# Mutating a helical minibinder against a PepSY-like protein

The starting design is a 78-residue minibinder rich in arginine. It lies against a putative beta-lactamase-inhibitor-like, PepSY-like domain-containing protein from Hymenobacteraceae. All structures and binding effects here are computed, not measured.

Target sequence: MKTLFLAFLATSSSLWSCSQNITPSQLPSLVQNSLQAKFTGAQSIDWEKHGNLYEAEFEMAQVEHTVLLDATGHIISHKQDIASTELPAPVSMALKRDYPAFLMDDLEKVEKDGQMFYQVELENNNEEVHKVYTPNGALSNVTYWE

Starting binder: QFPPDFTSEDYFIYYNLLYLRFLRRYRKRRLARSGSASSAAAAVARRLRRFYRRFKRRLRRRYGKNPTYQRLLRYFRR

Structure prediction before any mutation:
């Protein structure tokens, strides 16, 4: 048991250390400048690299945000946490109709290519479901942004 | 009561999912207490939520297609 626990600590630290986290000094200046210009007041910024893209997680006005940028500082997509009261009524109605026995664990609004989407993480005792809605309450085939 | 042929990887998955459940329950307890929360307590709750979501995402990316992970995920979801 002690040997397995120590092996667990060593391998679980590798999950945390092997993340694609990067420091501000590893960012292209265009990326850092773009985030600061668009999201003035962003706090607690964590950066990850995903191939040739850069993902920032940060707080602004006590709301959690995520932004995906390319190396030139162009914002590809942006999401932020929302309360259930911020869902458009058609989305709220669709969720109540289709998932009445599920708990809503995460609610986010997503802006990508000038379009808005609403992402919902739902769970019960048996499963976890990720859904993306358009503002009119229709399901979208857009990939859920983890 | 693990199967006798549980590999090192199976134990690693088990303990990481156990930790994920702990984080989920701890986050929920802190949220329940935040009704009297200071600004500092609310900030801690938001940072804990980010940590929990990141840890869950990394587990899913690494083990999401592993049959042991899927079986254990159902077990721990209760």
């Amino acid at each position: 048991m002690k040997t397995l626990f120590l092996a667990f600590l060593a391998t679980s630290s590798s999950l945390w250390s092997c993340s694609q986290n990067i420091t501000p000094s590893q960012l292209p200046s265009l990326v850092q400048n773009s985030l600061q210009a668009k999201f003035t007041g962003a706090q607690s910024i964590d950066w990850e690299k995903h191939g040739n893209l850069y993902e920032a997680e940060f707080e602004m006005a006590q709301v959690e945000h995520t932004v995906l940028l390319d190396a030139t500082g162009h914002i590809i997509s942006h999401k932020q946490d929302i309360a259930s009261t911020e869902l458009p009524a058609p989305v709220s109605m669709a969720l109540k109709r289709d998932y009445p026995a599920f708990l809503m664990d995460d609610l986010e609004k997503v802006e990508k290519d000038g379009q808005m989407f609403y992402q919902v993480e739902l769970e019960n005792n048996n499963e976890e479901v990720h859904k993306v809605y358009t503002p009119n309450g229709a399901l979208s085939n857009v990939t859920y942004w983890e | 009561q693990f199967p006798p042929d549980f590999t090192s990887e199976d134990y690693f998955i088990y303990y990481n999912l156990l930790y994920l459940r702990f984080l989920r329950r701890y986050r929920k307890r802190r949220l329940a207490r935040s009704g009297s929360a200071s600004s500092a307590a609310a900030a801690v709750a938001r940072r804990l939520r980010r940590f929990y979501r990141r840890f869950k995402r990394r587990l899913r990316r690494r083990y999401g297609k592993n049959p042991t992970y899927q079986r254990l995920l159902r077990y721990f979801r209760r």

The binder's second helix lays positive side chains across the target's acidic strands. Its first helix meets the target's N-terminal helix and forms further salt bridges, while its third reaches the target segment from Asn124 to Glu128.

Each round mutates the template, the best design so far, and is compared with it. Mutated positions belong to the binder; their contact partners belong to the target.

## Phenylalanine in place of Tyr15, isoleucine in place of Arg47, leucine in place of Arg49, phenylalanine in place of Arg54

First-helix Tyr15 rests on target Phe8. On the second helix, Arg47 pairs with Asp46, Arg49 with Asp81 and Asp106, and Arg54 with Asp46 and Glu57. What is the predicted verdict? Strongly detrimental, so the template stays. No reliable pose emerges, plausibly because hydrophobic side chains cannot balance the acidic surface.

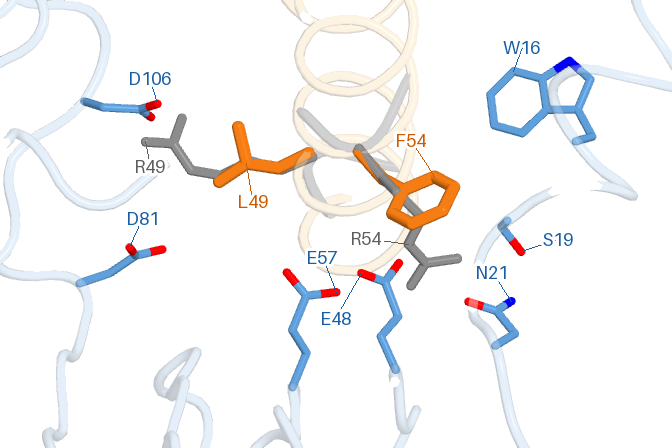
Phenylalanine 54 and leucine 49, overlaid on the earlier pose near target Glu57, Asp81 and Asp106, with old side chains gray, new ones orange and target residues blue. Dashes in these pictures mark polar contacts in a single prediction; some don't hold up in repeat predictions, and the text doesn't count them.

## Valine in place of Asn16, asparagine in place of Lys28, tyrosine in place of Arg46, histidine in place of Arg78

First-helix Asn16 and Lys28 meet target Phe8 and Glu123, respectively. Second-helix Arg46 pairs with Glu59, and terminal Arg78 grazes Asn125. Is predicted binding preserved, improved or reduced? Reduced. Valine and histidine keep similar contacts, but asparagine has no partner and tyrosine lies against Glu59 without a charge. Lost salt bridges may explain the decline.

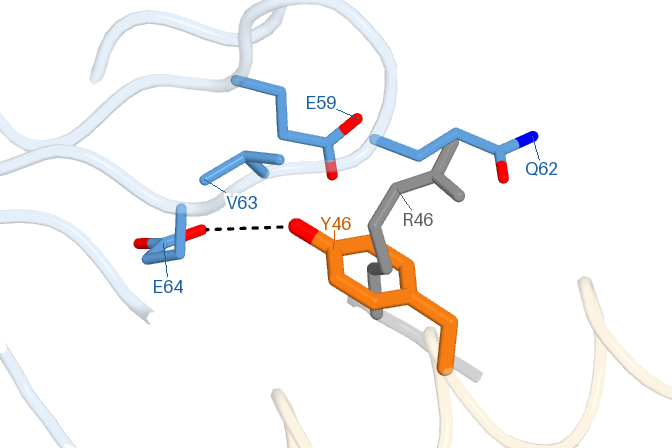
Tyrosine in place of Arg46, near target Glu59 and Gln62.

## Tyrosine in place of Phe51, leucine in place of Arg54

Second-helix Phe51 leans on target Trp16, while Arg54 bridges Asp46 and Glu57. Is this variant expected to hold on as well as before? No, less well. Tyrosine adds a hydrogen bond to Ser12 and leucine touches Trp16, apparently too little to repay the lost charge pairing.

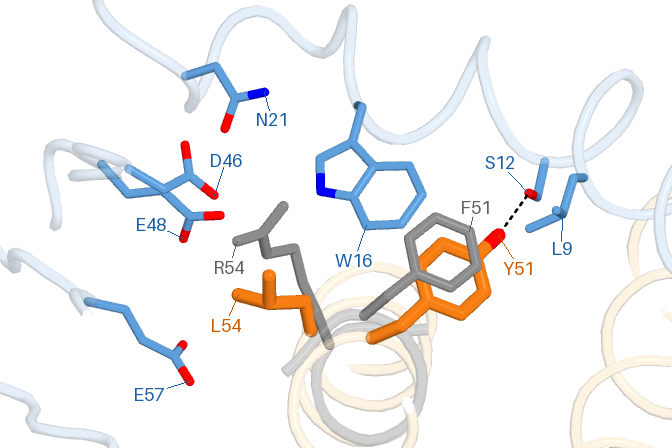
Leucine 54 and tyrosine 51, with target Ser12, Trp16, Asp46 and Glu57.

## Leucine in place of Phe12 and of Arg54

First-helix Phe12 covers target Thr11 and Ser12; Arg54 pairs with Asp46 and Glu57. How does this look for binding? Poor; the prediction deteriorates. Leucine 12 only skims the target, and leucine 54 again leaves the acids for Trp16. The shared mutation makes position 54 a suspect, though it is never changed alone.

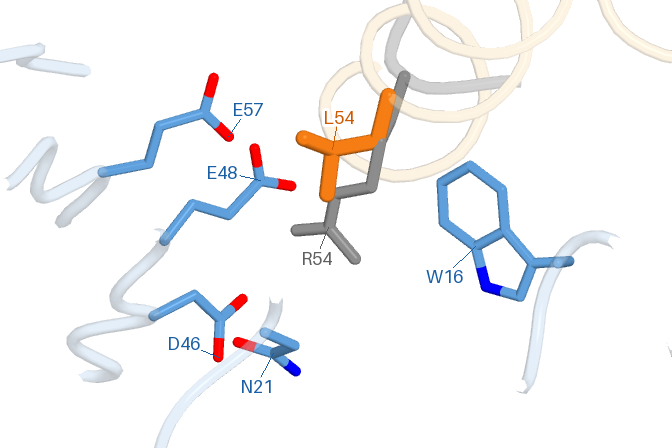
Leucine in place of Arg54, near target Trp16, Asp46 and Glu57.

## Histidine in place of Arg49, lysine in place of Arg77

Arg49 bridges target Asp81 and Asp106, and third-helix Arg77 lies along Asn124 to Glu128. What is the computed verdict? Detrimental. Histidine, shorter and mostly uncharged, just reaches Asp106. Lysine pairs with Glu128 but gives up arginine's broad packing. Either loss could contribute.

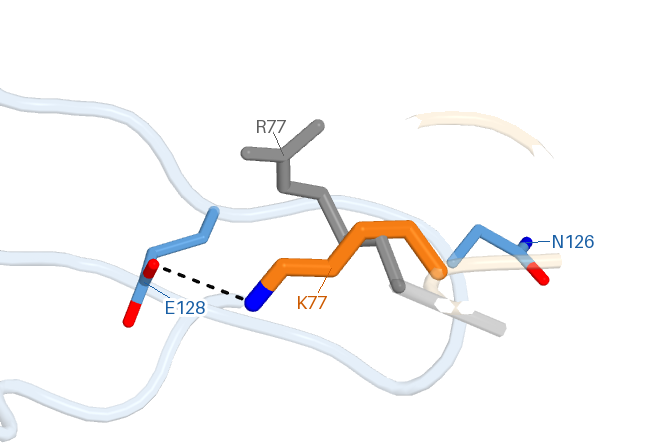
Lysine in place of Arg77, near target Asn126 and Glu128, with the old binder overlaid on the new pose.

## Tyrosine in place of Phe12, tryptophan in place of Phe55

Phe12 sits on target Thr11 and Ser12, and second-helix Phe55 on Trp16. Does modelled binding hold, rise or fall? It falls. Tryptophan still meets Trp16, but tyrosine loses steady contact, so the added hydroxyl may fit poorly there.

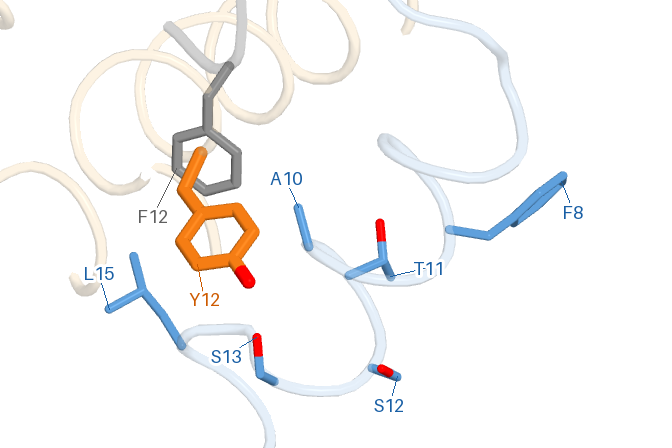
Tyrosine in place of Phe12, with target Phe8, Thr11 and Ser12.

## Lysine in place of Arg49 and of Arg53, methionine in place of Lys56, aspartate in place of Arg61

Along the second helix, Arg49 and Arg53 share target Asp81 and Asp106, Arg53 also reaches Glu108, Lys56 bridges Glu121 and Glu128, and Arg61 brushes Glu48. Is the predicted hold as good as before? Yes, about as good, and the template stays. Lysine 49 keeps its partners and lysine 53 keeps Glu108. Methionine and aspartate make no lasting contact, suggesting that positions 56 and 61 have some freedom.

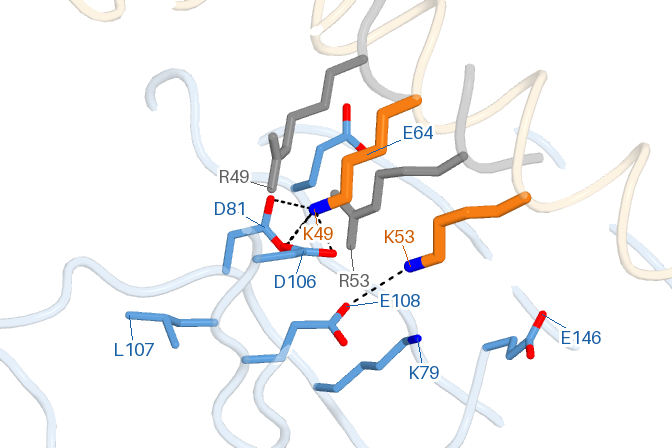
Lysines in place of Arg49 and Arg53, with target Asp81, Asp106 and Glu108.

## Methionine in place of Lys28, asparagine in place of Arg49, histidine in place of Phe55, arginine in place of Lys56

Lys28 pairs with target Glu123, Arg49 with Asp81 and Asp106, and Lys56 with Glu121 and Glu128; Phe55 touches Trp16. How does the prediction look? Unremarkable, with binding about unchanged and nothing carried forward. Positions 28, 49 and 55 disengage, but arginine 56 reaches Asp105, Asp106 and Glu121, perhaps covering for Arg49.

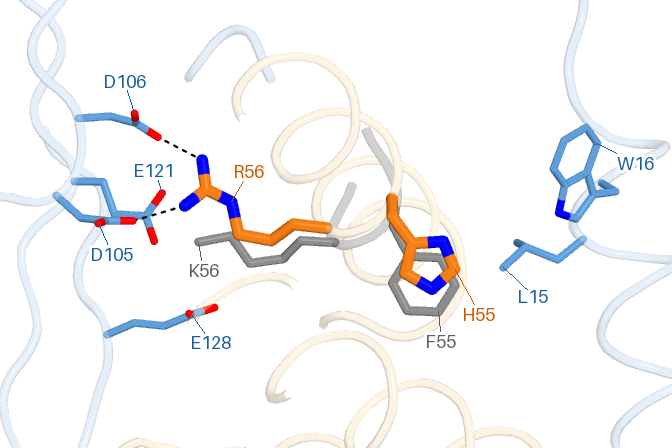
Arginine 56 and histidine 55, with target Trp16, Asp105, Asp106 and Glu121.

## Lysine in place of Arg50, arginine in place of Lys56, histidine in place of Arg61, lysine in place of Arg74

Second-helix Arg50 hydrogen-bonds to the target's Ser44 backbone, bridges Asp46 and Glu64, and lies against Glu57 and Phe58. Lys56 pairs with Glu121 and Glu128; Arg61 and third-helix Arg74 make only glancing contacts. The predicted verdict? Detrimental. Lysine 50 keeps just Ser44 and Asp46, while arginine 56 repeats its previous pairing. The likeliest cost is losing Arg50's flat guanidinium group, which can engage several partners at once.

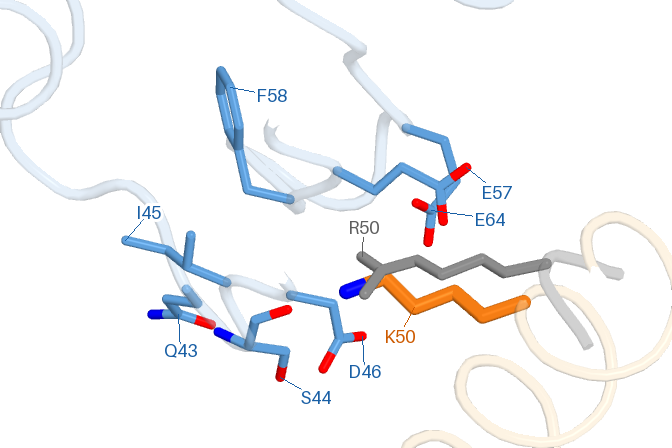
Lysine in place of Arg50, with target Ser44, Asp46, Phe58 and Glu64.

## Histidine in place of Arg46, glutamate in place of Arg54

Arg46 pairs with target Glu59, and Arg54 with Asp46 and Glu57. Is computed binding preserved, improved or reduced? Greatly reduced. Histidine touches Glu59 without a salt bridge, and glutamate brings negative charge close to Glu48 and Glu57, where repulsion probably compounds the loss.

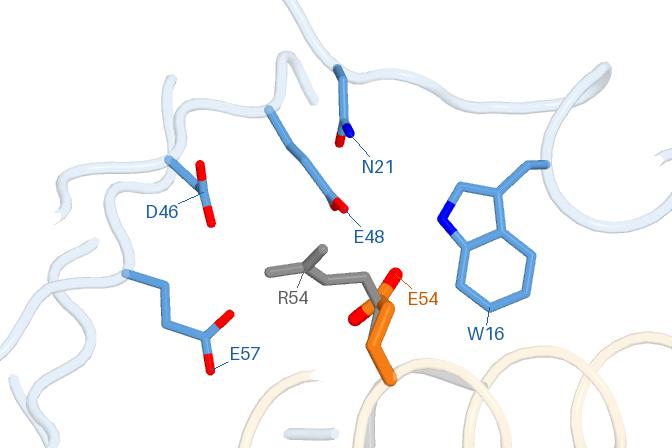
Glutamate in place of Arg54, near target Glu48 and Glu57.

## Leucine in place of Arg47 and of Arg50, asparagine in place of Arg61, glutamine in place of Arg77

Arg47 and Arg50 converge on target Ser44 and Asp46, Arg61 skims Glu48, and Arg77 follows Asn124 to Glu128. Is the variant predicted to hold on as well? No, far less well. The model finds no dependable placement. Removing so much positive charge is a likely cause, but no single mutation can be blamed.

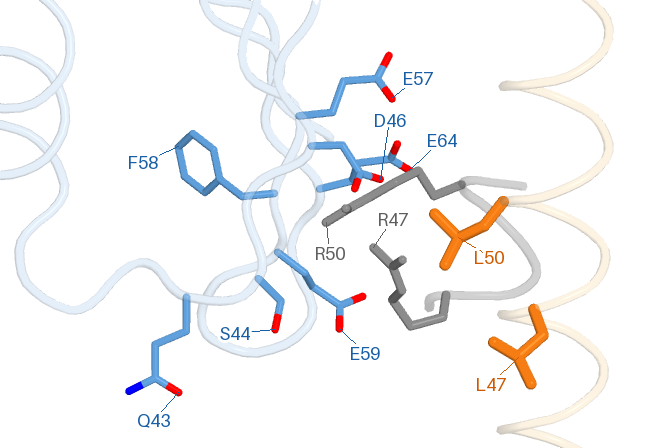
Leucines in place of Arg47 and Arg50, with target Ser44, Asp46 and Glu64.

## Threonine in place of Arg57, glutamine in place of Arg60

Late in the second helix, Arg57 bridges target Glu48 and Glu57, and Arg60 bridges Glu128 and Glu146. What is the outlook for binding? Essentially unchanged in the prediction, so the template stands. Threonine only grazes Glu146 and glutamine has no steady partner. The contacts do not explain why losing these salt bridges costs so little.

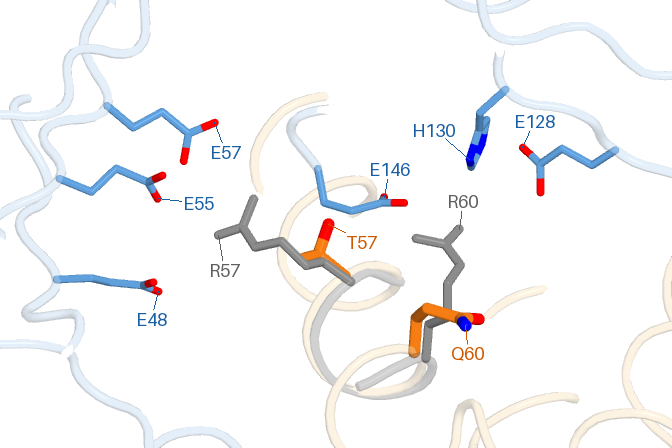
Threonine 57 and glutamine 60, with target Glu48, Glu57, Glu128 and Glu146.

## Proline in place of Ala37, lysine in place of Arg49

Ala37, in the loop before the second helix, has no stable contact; Arg49 bridges target Asp81 and Asp106. What is the modelled verdict? Beneficial, and this becomes the template. Lysine keeps the same partners and proline brushes Gln62. Proline might stiffen the loop, but the contacts alone do not account for the gain.

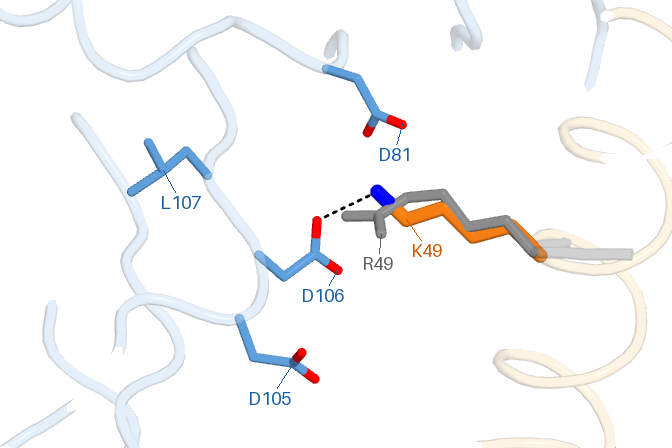
Lysine in place of Arg49, with target Asp81 and Asp106.

## Phenylalanine in place of Tyr19, lysine in place of Arg54

First-helix Tyr19 grazes target Phe8. In this template, Arg54 touches Trp16 and bridges Asp46, Glu48 and Glu57. Is predicted binding preserved, improved or reduced? Preserved, and the template stays. Phenylalanine settles against Phe8. Lysine keeps Asp46 and Glu57, suggesting that charge matters more at position 54 than arginine's shape.

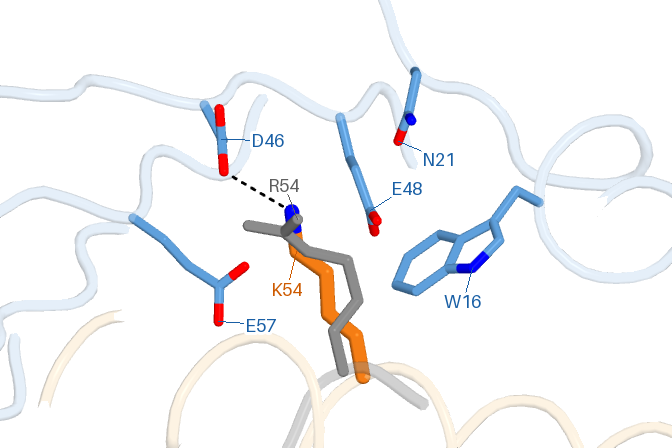
Lysine in place of Arg54, with target Trp16, Asp46, Glu48 and Glu57.

## Phenylalanine in place of Tyr19, alanine in place of Ser38

Tyr19 lightly touches target Phe8, as loop residue Ser38 does Gln62. Is the expected hold as good as before? Yes, much the same, and neither mutation is kept. Phenylalanine now skims Leu9 and alanine still skims Gln62; both seem too peripheral to matter much.

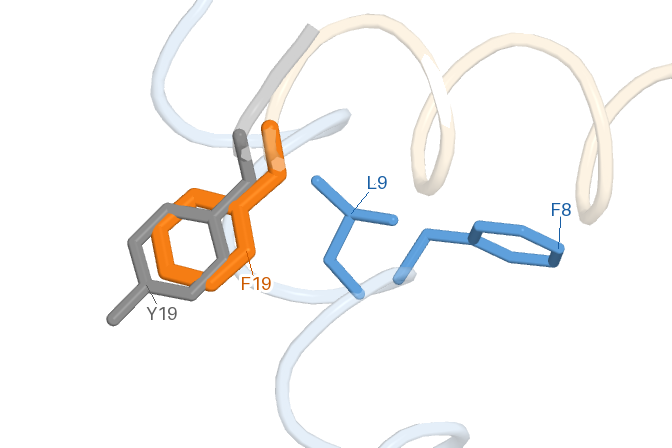
Phenylalanine in place of Tyr19, near target Phe8 and Leu9.

## Tyrosine in place of Phe12, histidine in place of Pro37, glutamine in place of Ser38, tyrosine in place of Arg46

Phe12 now rests on target Phe8, Thr11 and Leu15. Pro37 and Ser38 brush Gln62, and Arg46 pairs with Glu59. How does this look for binding? Very poor; the prediction deteriorates sharply. Tyrosine 12 hydrogen-bonds to the Thr11 backbone, and tyrosine 46 to Glu59 and Glu64, but the loop disengages and binder Lys49 loses its salt bridges. The new hydrogen bonds apparently cannot offset losing charge pairs and the proline.

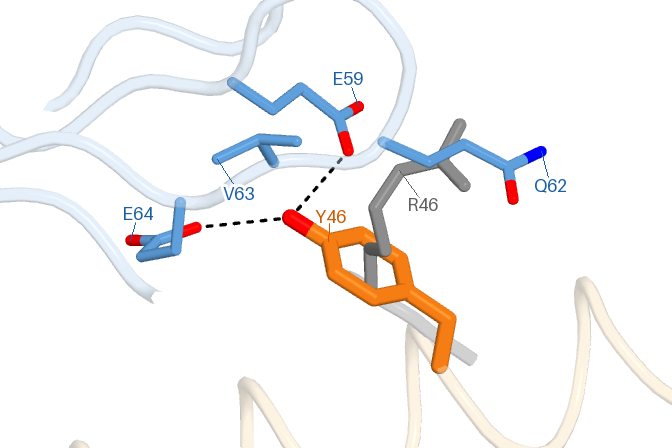
Tyrosine in place of Arg46, with target Glu59, Gln62 and Glu64.

## Asparagine in place of Arg53, Arg58 and Arg74, threonine in place of Arg77

Arg53 bridges target Asp81, Asp106 and Glu108; second-helix Arg58 meets Trp16, Asn21 and Glu48. Arg74 grazes Asn125 and Asn126, while Arg77 contacts Asn125 to Glu127. The computed verdict? Detrimental. The replacements make faint contact at most, probably because short, neutral side chains lack both reach and charge.

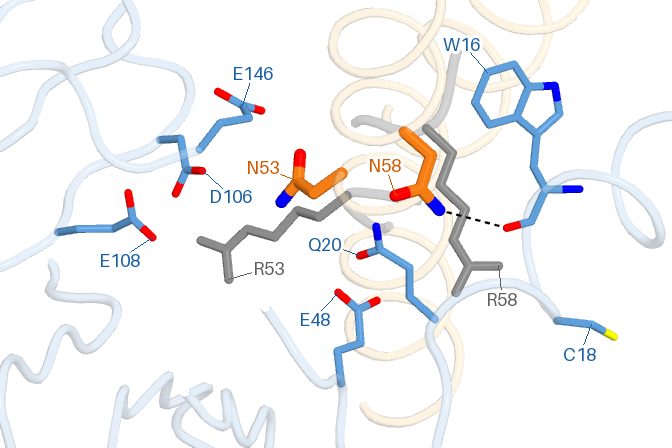
Asparagines in place of Arg53 and Arg58, with target Trp16, Glu48, Asp106 and Glu108.

## Glutamate in place of Leu31, lysine in place of Arg53 and of Arg54, glutamine in place of Phe55

First-helix Leu31 has no steady partner. Arg53 pairs with target Asp81, Asp106 and Glu108, Arg54 with Asp46, Glu48 and Glu57, and Phe55 leans on Trp16. Does predicted binding hold, rise or fall? It rises, giving a new template. The lysines keep these salt bridges except to Asp81, glutamine brushes Ser13, and glutamate stays clear of the target. Swapping hydrophobic residues for polar ones may help, but the contacts reveal no clear cause.

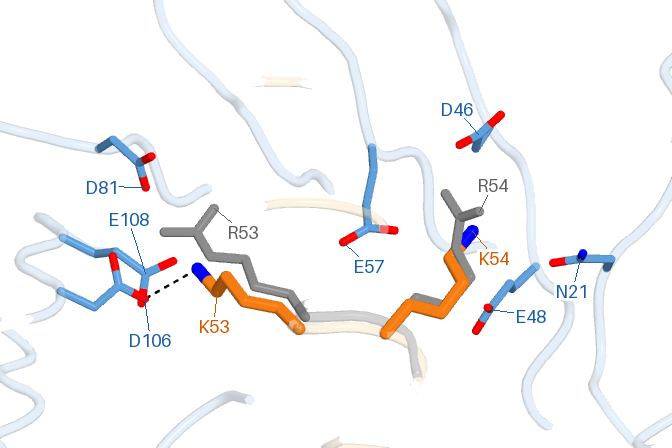
Lysines in place of Arg53 and Arg54, with target Asp46, Glu48, Glu57, Asp106 and Glu108.

## Phenylalanine in place of Tyr19, lysine in place of Arg24

On the first helix, Tyr19 now lacks steady contact, and Arg24 pairs with target Glu123. Is this variant predicted to hold on as well? Yes, about equally, so the template stays. Phenylalanine remains unengaged and lysine keeps Glu123, suggesting that either positive side chain serves.

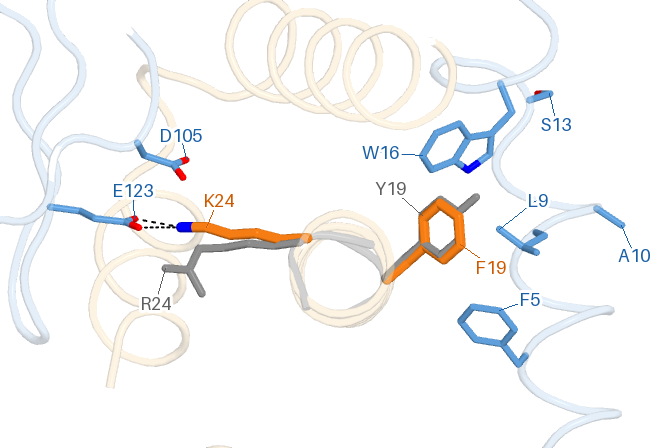
Lysine 24 and phenylalanine 19, with target Leu9, Asp105 and Glu123.

## The best design and what the target wants

The best design carries Glu31, Pro37, Lys49, Lys53, Lys54 and Gln55. Its interface is confidently modelled, and it is predicted to bind far better than the start.

Final binder: QFPPDFTSEDYFIYYNLLYLRFLRRYRKRREARSGSPSSAAAAVARRLKRFYKKQKRRLRRRYGKNPTYQRLLRYFRR

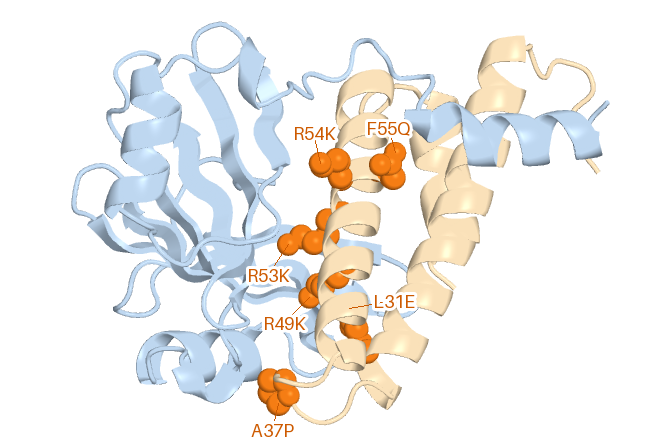
The final complex, with the target pale blue, the binder pale orange and side chains that differ from the start as orange spheres.

The predictions favor long, positive side chains along the binder's second helix. They point to arginine at 50, facing target Ser44, Asp46 and Glu64, and a positive charge at 54, facing Asp46, Glu48 and Glu57. Lysine works at 54, and also at 49 and 53 beside Asp106. Arginines at 46, 47, 58 and 77 look worth keeping, as does Phe12, since every variant replacing them fares worse, though always alongside other mutations.

Binder positions 24, 27 and 28 add salt bridges to target Asp105 and Glu123. Positions 19, 56, 57, 60 and 61 appear more forgiving, position 55 needs no aromatic ring, and proline suits the loop at 37. Above all, the predictions argue against hydrophobic or acidic residues at 54, and against trading the central charge pairs for hydrophobic packing.